# Substitutions in an antibody Fv against a GCN5-related N-acetyltransferase

The Fv covered a mixed surface on its target, a GCN5-related N-acetyltransferase from Bacillota: a largely hydrophobic patch of strand, a polar loop, and helices bearing charged and nonpolar side chains. All structures and binding changes described here were computational predictions, not experimental observations.

Target sequence: MGTKNLSKIEIALEHSLFIVSLWDHDKLIGFGRIIGDEGITYVVSDIMVDPDYQRNGLGKVIMREIDSYLNKNTDEYAYVLLIANKPADRLYSQFGFDYVTPNSCGMKRKQNKV

Starting Fv: VH: QVQLQESGPGLVKPSETLSLTCTVSGFSISDGSWHWVRQAPGKGLEWLGVIYVPGITYYNTPFTSRLTISVDTSKNQFSLKLSSVTAADTAVYYCARADDDDDTHWGQGTLVTVSS VL: EIVLTQSPDFQSVTPKEKVTITCRASQSVYTDLHWYQQKPDQSPKLLIKHAKDLQSGIPSRFSGSGSGTDFTLTINSLEAEDAATYYCQQDRSFPFTFGQGTKLEIK

Here is the predicted structure of the unmutated complex.
């Protein structure tokens, strides 16, 4: 998940539309979520599988759950997006995500340090 | 090369539990997803469920109350238990592996007959 | 649950002829539709994955096409060893499902 403030993680989870979590007993080994406004814009975020549990299909499990939610809760006009870290773009392409280039591009705001 | 081999009793009495084991060689059981599929005599293929190591399972809807799939990583095996069987559960049972590229490897199948 | 409906259920075919088998999904499976061949007393064998990707070692007379809900398996020039039952299968959504099968026989 990268570096995050613990209290901000709790807020993020509370405000997520949908969460997928996969567990090995007490260990979180897979995660994914959708954030958005429930109407127009949805962001698929924080898709991860623990490195020790990769190569056994858990990424697809997470994406099937994400896809199931989107199919039930969005219409054809919903704007559903993500930022893919390579090589994960191959997985997301299997679930209908396409690159927005050249018509559009992704942009990330550089945040001020404390 | 991957090899999967089903084993277990070929005859099970009605109302009892059908129990099968799939022994995997050529891959670690932690590499891939592990499926049970069955085929009643003269009928088509029926997907029963899958297990992802360490124990995440998905079952076909008719079987959610009767089916348990489990994995034993120390033995490189995964197993099926189907409770309260009837004659309708008579079938050839296949174990199968799927990898991240959706290639599959299948066991040879084992016939289980449910009869008194 | 996504229901896969194959057509035809059965076909008796002369060698060298073209065979077309269809699979219709009750909901879009995008390209997550796979084709299996099963000969009597054998395990299913993966022929085509992702609607059109021919597996290594499978003869080029086999081809697949389609996306979404409508898919086709084609055998361009039928050989005697192609007598088998053919299944489509989807892995887009749990539960995974198979079509009912299409049995091909040689005349």
């Amino acid at each position: 998940m990268g570096t995050k403030n613990l209290s901000k993680i709790e807020i993020a989870l509370e405000h997520s539309l949908f969460i997928v979590s996969l567990w090995d007993h007490d260990k979180l080994i897979g995660f994914g979520r959708i954030i958005g406004d429930e109407g127009i814009t949805y962001v698929v975020s924080d898709i991860m599988v623990d490195p020790d549990y990769q190569r056994n299909g858990l990424g697809k499990v997470i994406m099937r759950e994400i896809d199931s939610y989107l199919n039930k809760n969005t219409d054809e006009y919903a704007y559903v997006l993500l930022i893919a870290n390579k090589p994960a773009d191959r997985l997301y392409s299997q679930f209908g995500f396409d690159y927005v280039t050249p018509n559009s591009c992704g942009m990330k705001r550089k945040q001020n340090k404390v | 090369q991957v090899q999967l081999q089903e084993s277990g009793p070929g005859l099970v009495k009605p109302s009892e539990t059908l129990s099968l084991t799939c022994t995997v060689s050529g891959f670690s059981i932690s590499d891939g997803s592990w499926h049970w599929v069955r085929q009643a005599p003269g009928k088509g293929l029926e997907w029963l469920g899958v297990i992802y190591v360490p124990g995440i399972t998905y079952y076909n809807t008719p079987f959610t109350s009767r089916l348990t799939i489990s994995v034993d990583t120390s033995k490189n095996q995964f197993s099926l238990k189907l409770s309260s069987v009837t004659a309708a559960d008579t079938a050839v049972y296949y174990c199968a592996r799927a990898d991240d590229d959706d290639d599959t490897h299948w066991g040879q199948g084992t016939l289980v007959t449910v009869s008194s | 649950e996504i229901v896969l409906t194959q057509s035809p259920d059965f076909q008796s075919v002369t060698p060298k002829e073209k065979v077309t088998i269809t699979c219709r999904a009750s909901q879009s499976v995008y390209t997550d539709l796979h084709w299996y061949q099963q000969k009597p007393d054998q395990s299913p064998k993966l022929l085509i994955k992702h609607a059109k990707d021919l597996q290594s070692g499978i003869p080029s007379r086999f081809s697949g096409s389609g996306s979404g809900t409508d898919f086709t398996l084609t055998i361009n020039s039928l050989e005697a060893e192609d007598a088998a039952t053919y299944y489509c299968q989807q892995d887009r959504s749990f539960p995974f499902t198979f079509g009912q099968g299409t049995k091909l026989e040689i005349k």

Binder residues are marked HC (heavy chain) or LC (light chain) and numbered sequentially along each chain; unmarked residues belong to the target. Each candidate was built from and compared with the template, the best design up to that point.

## 1. LC D91E

LC D91, in CDR-L3, held target R64 through a salt bridge and a backbone hydrogen bond. LC D91E left the predicted hold on the target about as it was. Glutamate kept only the backbone bond, suggesting that the salt bridge added little. The template stayed unchanged.

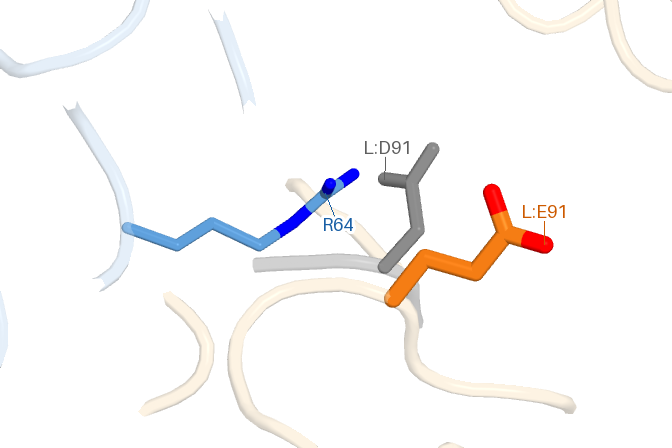
LC D91E beside target R64, with the old side chain in gray, the new one in orange and the target in blue. Dashes in these pictures mark polar contacts in a single prediction; the discussion ignores those that don't recur across predictions.

## 2. HC S30L

HC S30, in CDR-H1, grazed N56 in the target loop. Following HC S30L, the Fv was predicted to bind about as strongly as before. Leucine remained just as peripheral, and HC D31 lost its salt bridge to R55 at no evident cost. The substitution was not kept.

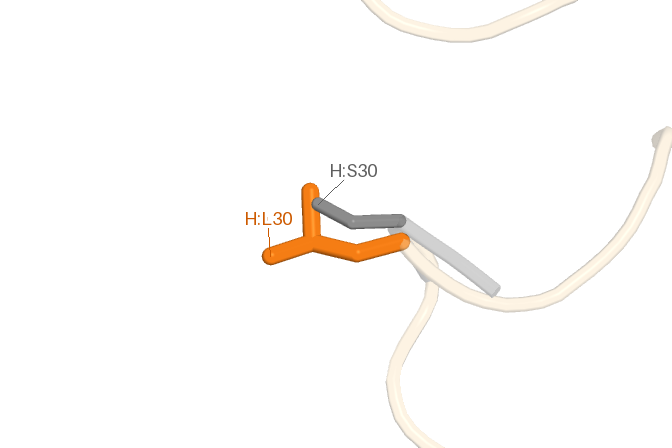
HC S30L, with no target residue near enough to be drawn.

## 3. LC D91T

Threonine replaced the aspartate paired with R64. Computed binding after LC D91T was on par with that of the template, which was retained. Again the backbone bond survived without the salt bridge. HC D31 and HC D100 also lost contacts with R55, apparently with little consequence.

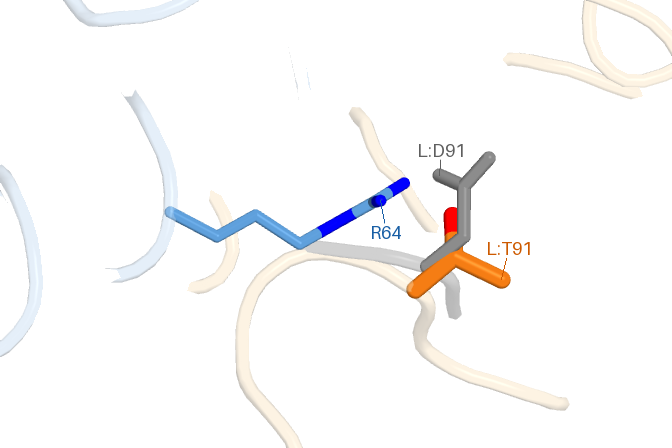
LC D91T beside target R64.

## 4. HC D100E

HC D100, in CDR-H3, lay against R55 and hydrogen-bonded to the G57 backbone. The HC D100E candidate was expected to bind about as tightly as the template. The longer acid preserved these contacts and also reached the R55 backbone, a gain perhaps offset by its flexibility. It was not carried forward.

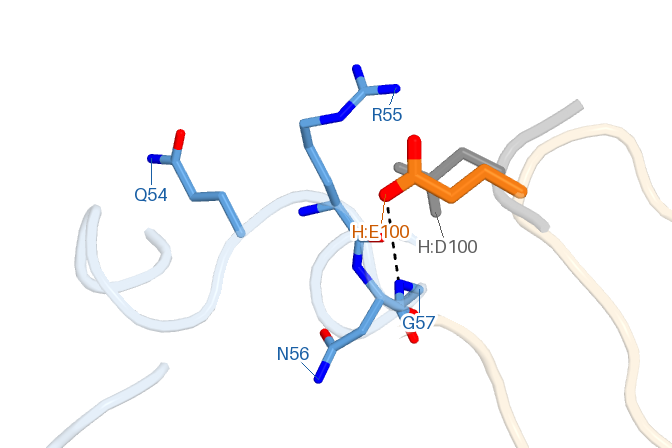
HC D100E with target Q54, R55, N56 and G57.

## 5. LC F96W

The ring of LC F96, in CDR-L3, rested against R64. The prediction was that LC F96W would severely compromise binding. The candidate could not be placed reliably on the target and was dropped. Possibly the larger indole did not fit beside R64.

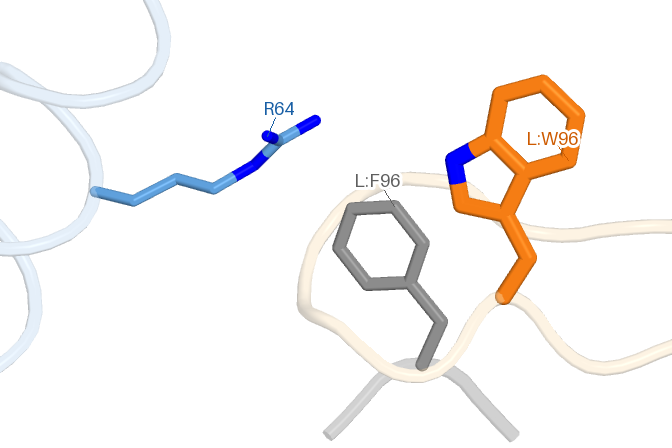
LC F96W beside target R64.

## 6. HC S33N + LC D91N

HC S33, in CDR-H1, only brushed N56, while LC D91 paired with R64. Following HC S33N + LC D91N, the modelled complex was more stable, and this candidate became the template. HC N33 hydrogen-bonded to the N56 backbone, and LC N91 kept just the backbone bond to R64. The longer reach of the HC amide was a plausible explanation, but neither substitution was tested alone.

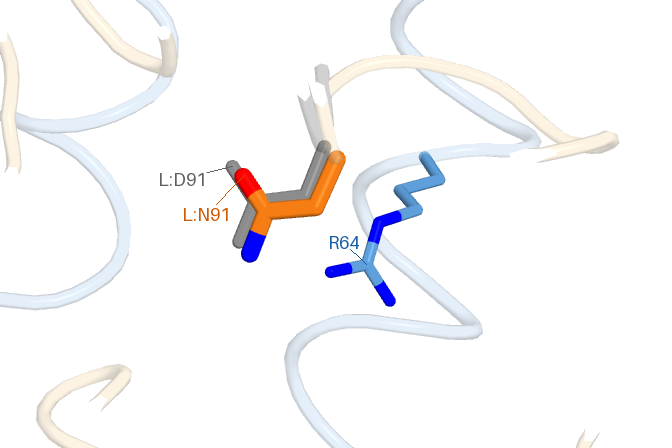
LC D91N beside target R64.

## 7. HC P54D

HC P54, in CDR-H2, nestled against strand residues D24 and I29 and loop residue Y53. HC P54D left the predicted hold far looser, and was rejected. No dependable binding arrangement emerged. A carboxylate would probably be repelled by D24 and poorly solvated beside I29.

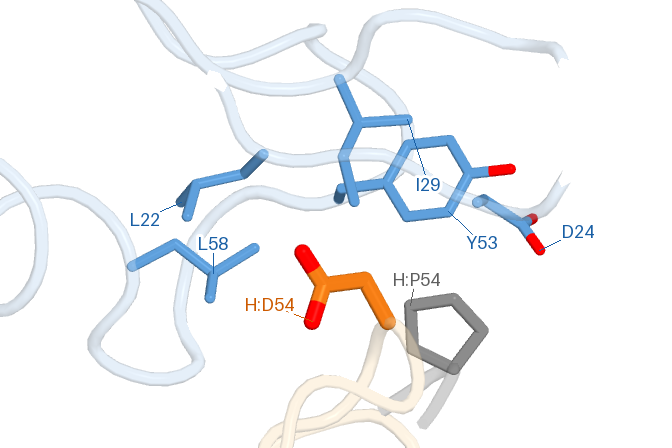
HC P54D laid onto the template's pose, with target L22, D24, I29, Y53 and L58.

## 8. HC N33R

HC N33 was hydrogen-bonded to the N56 backbone. Following HC N33R, the Fv was predicted to bind much more weakly. Its position on the target became uncertain, perhaps because arginine was too long for the site or unwelcome near R55. Asparagine stayed.

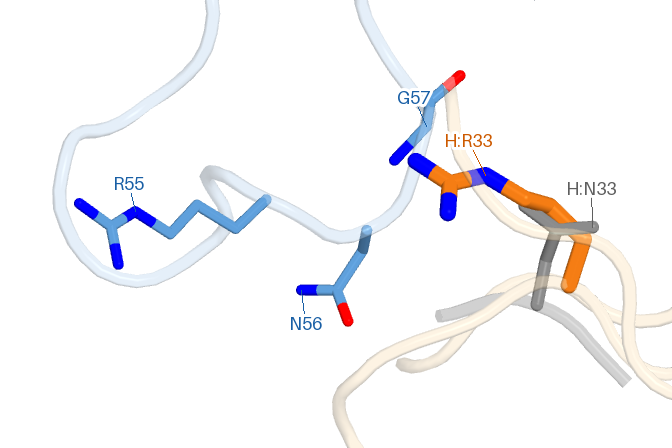
HC N33R with target R55, N56 and G57.

## 9. HC D31K

In this template, HC D31 of CDR-H1 made only glancing contact with R55. Computed binding after HC D31K roughly matched that of the template. Lysine skimmed Q54 and N56, while backbone hydrogen bonding to N56 shifted from HC V53 to HC S30 and HC G32. Tolerance of a reversed charge suggested a peripheral side chain. The substitution was not adopted.

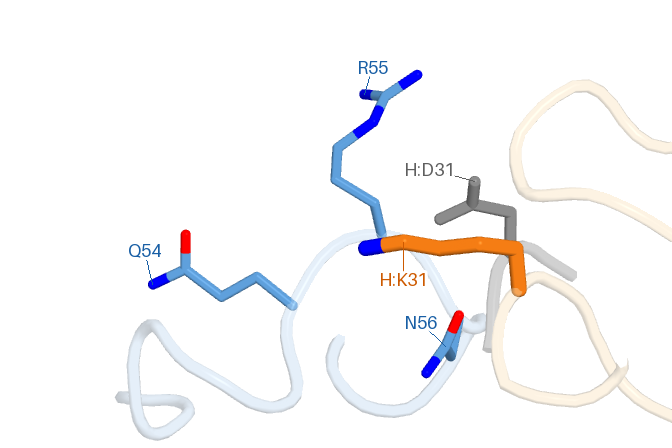
HC D31K with target Q54, R55 and N56.

## 10. HC G32L

HC G32, in CDR-H1, shared a backbone-to-backbone hydrogen bond with R55. The HC G32L candidate was expected to bind more weakly than the template, and was set aside. Leucine only grazed R55 and N56. Although HC Y58 gained a hydrogen bond to E65, HC D100 lost its bonds to G57 and K60, and HC D102 its salt bridge to K60. The added bulk probably disturbed the seating of CDR-H3.

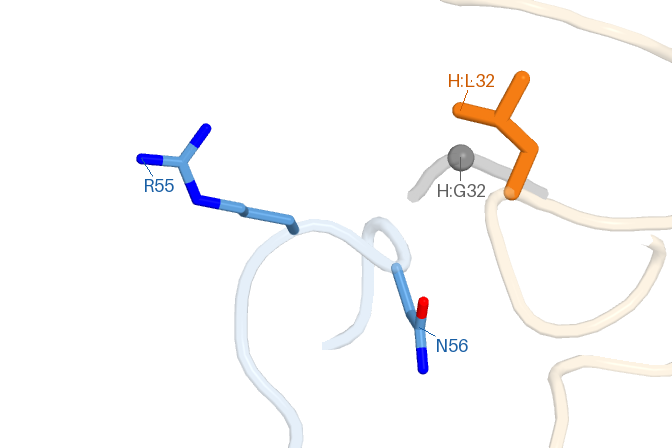
HC G32L with target R55 and N56.

## 11. HC P54V

Valine replaced the proline lying against D24, I29 and Y53. HC P54V would compromise binding, according to the prediction, so proline stayed. Valine reached D24 and I29 but not Y53, and hydrogen bonds from HC Y52 to R64 and HC V53 to N56 disappeared. Nonpolar character alone seemed insufficient without proline's shape and rigidity.

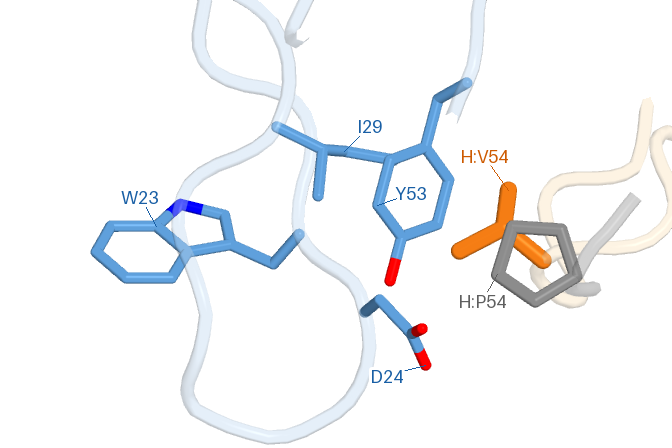
HC P54V with target W23, D24, I29 and Y53.

## 12. LC F94Y

LC F94, in CDR-L3, leaned on the helical residue R64. Following LC F94Y, the modelled complex was more stable, and the substitution joined the template. Tyrosine preserved the ring contact and added a hydrogen bond to R64, while HC Y58 gained packing and a hydrogen bond with E65. The hydroxyl likely supplied a polar partner without sacrificing fit.

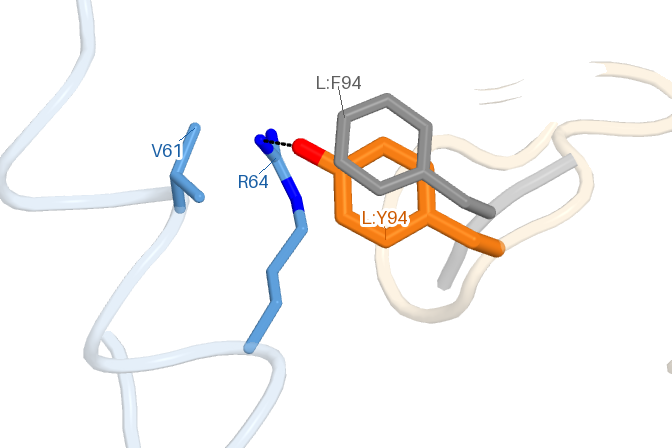
LC F94Y with target V61 and R64.

## 13. LC D32L

LC D32, in CDR-L1, scarcely reached Q94. LC D32L left the predicted hold tighter, and this candidate became the template. Leucine settled against the helical residues Q94 and F95, a surface that probably suited a nonpolar group better than a charge. LC Y30 gained contact with D67 and Q94, including a hydrogen bond to D67. Meanwhile, LC R92 released Q94 and F95, and HC Y58 lost its packing against E65.

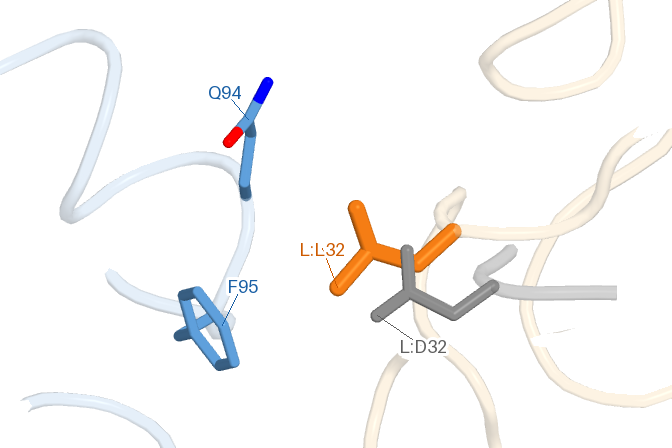
LC D32L with target Q94 and F95.

## 14. HC I56D

HC I56, in CDR-H2, covered strand residue L22. Computed binding after HC I56D was worse than that of the template, so isoleucine stayed. Aspartate found no lasting partner, HC Y58 lost V61 and E65, and HC R97 approached the like-charged R55. LC H50 gained contacts with R90 and Q94 as LC Y30 left Q94. Losing the hydrophobic contact probably unsettled CDR-H2.

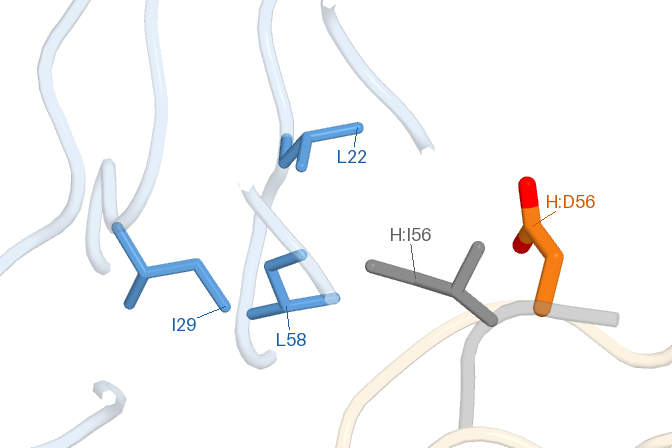
HC I56D with target L22, I29 and L58.

## 15. HC Y52G + HC V53N

In CDR-H2, HC Y52 lay across G57, L58 and V61 and hydrogen-bonded to R64, whereas HC V53 just brushed L58. The HC Y52G + HC V53N candidate was expected to bind far more weakly than the template, and was discarded. Glycine made no persistent contact, and asparagine only skimmed Y53, N56 and L58. HC D100 traded its earlier contacts for packing and a salt bridge with K60. Removal of the ring was a plausible cause, though the substitutions were not separated.

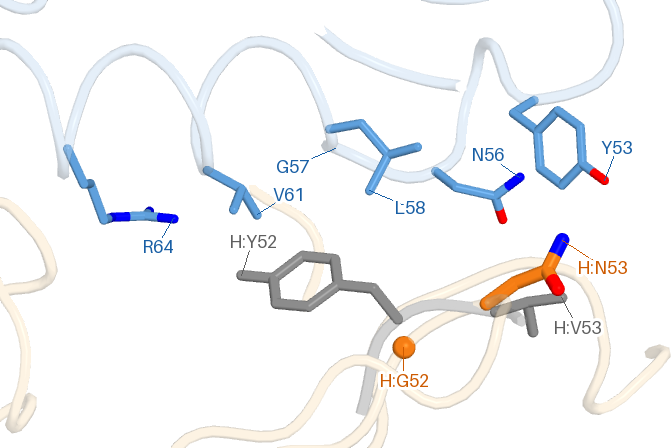
HC Y52G + HC V53N with target Y53, N56, G57, L58, V61 and R64.

## The final design and what the target favored

The best design was candidate 13, carrying HC S33N + LC D32L + LC D91N + LC F94Y. It was predicted to bind far better than the starting Fv, with a confidently modelled interface.

Final Fv: VH: QVQLQESGPGLVKPSETLSLTCTVSGFSISDGNWHWVRQAPGKGLEWLGVIYVPGITYYNTPFTSRLTISVDTSKNQFSLKLSSVTAADTAVYYCARADDDDDTHWGQGTLVTVSS VL: EIVLTQSPDFQSVTPKEKVTITCRASQSVYTLLHWYQQKPDQSPKLLIKHAKDLQSGIPSRFSGSGSGTDFTLTINSLEAEDAATYYCQQNRSYPFTFGQGTKLEIK

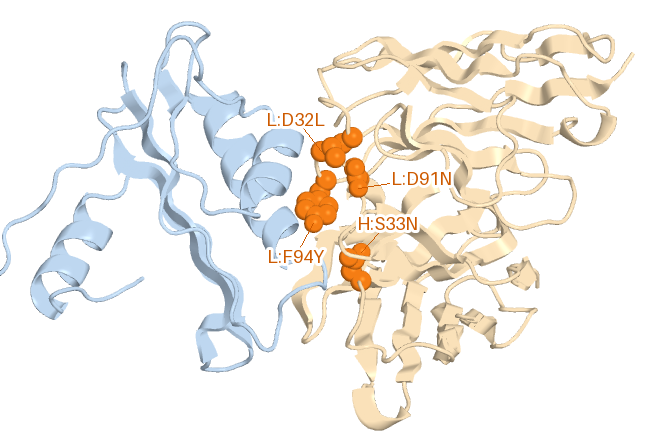
The whole final complex, with the target in pale blue, the binder in pale orange and side chains that differ from the start as orange spheres.

The predictions favored well-fitted nonpolar side chains: proline at HC 54 against I29 and Y53, isoleucine at HC 56 against L22, and leucine at LC 32 against Q94 and F95. Around R64 they favored aromatic rings, with hydrogen-bonding tyrosines at HC 52 and LC 94 and phenylalanine at LC 96. LC 91 bonded through its backbone and needed no charge.

Along the polar loop, the favored design had glycine at HC 32, asparagine at HC 33 and an acid at HC 100. Salt bridges joined HC D101 to R90, HC D102 to K60 and LC R92 to D67, although those positions were never varied. The predictions argued against bulky replacements at HC 32, HC 33 and LC 96, acids facing the strand patch, and stripping CDR-H2 of its close packing.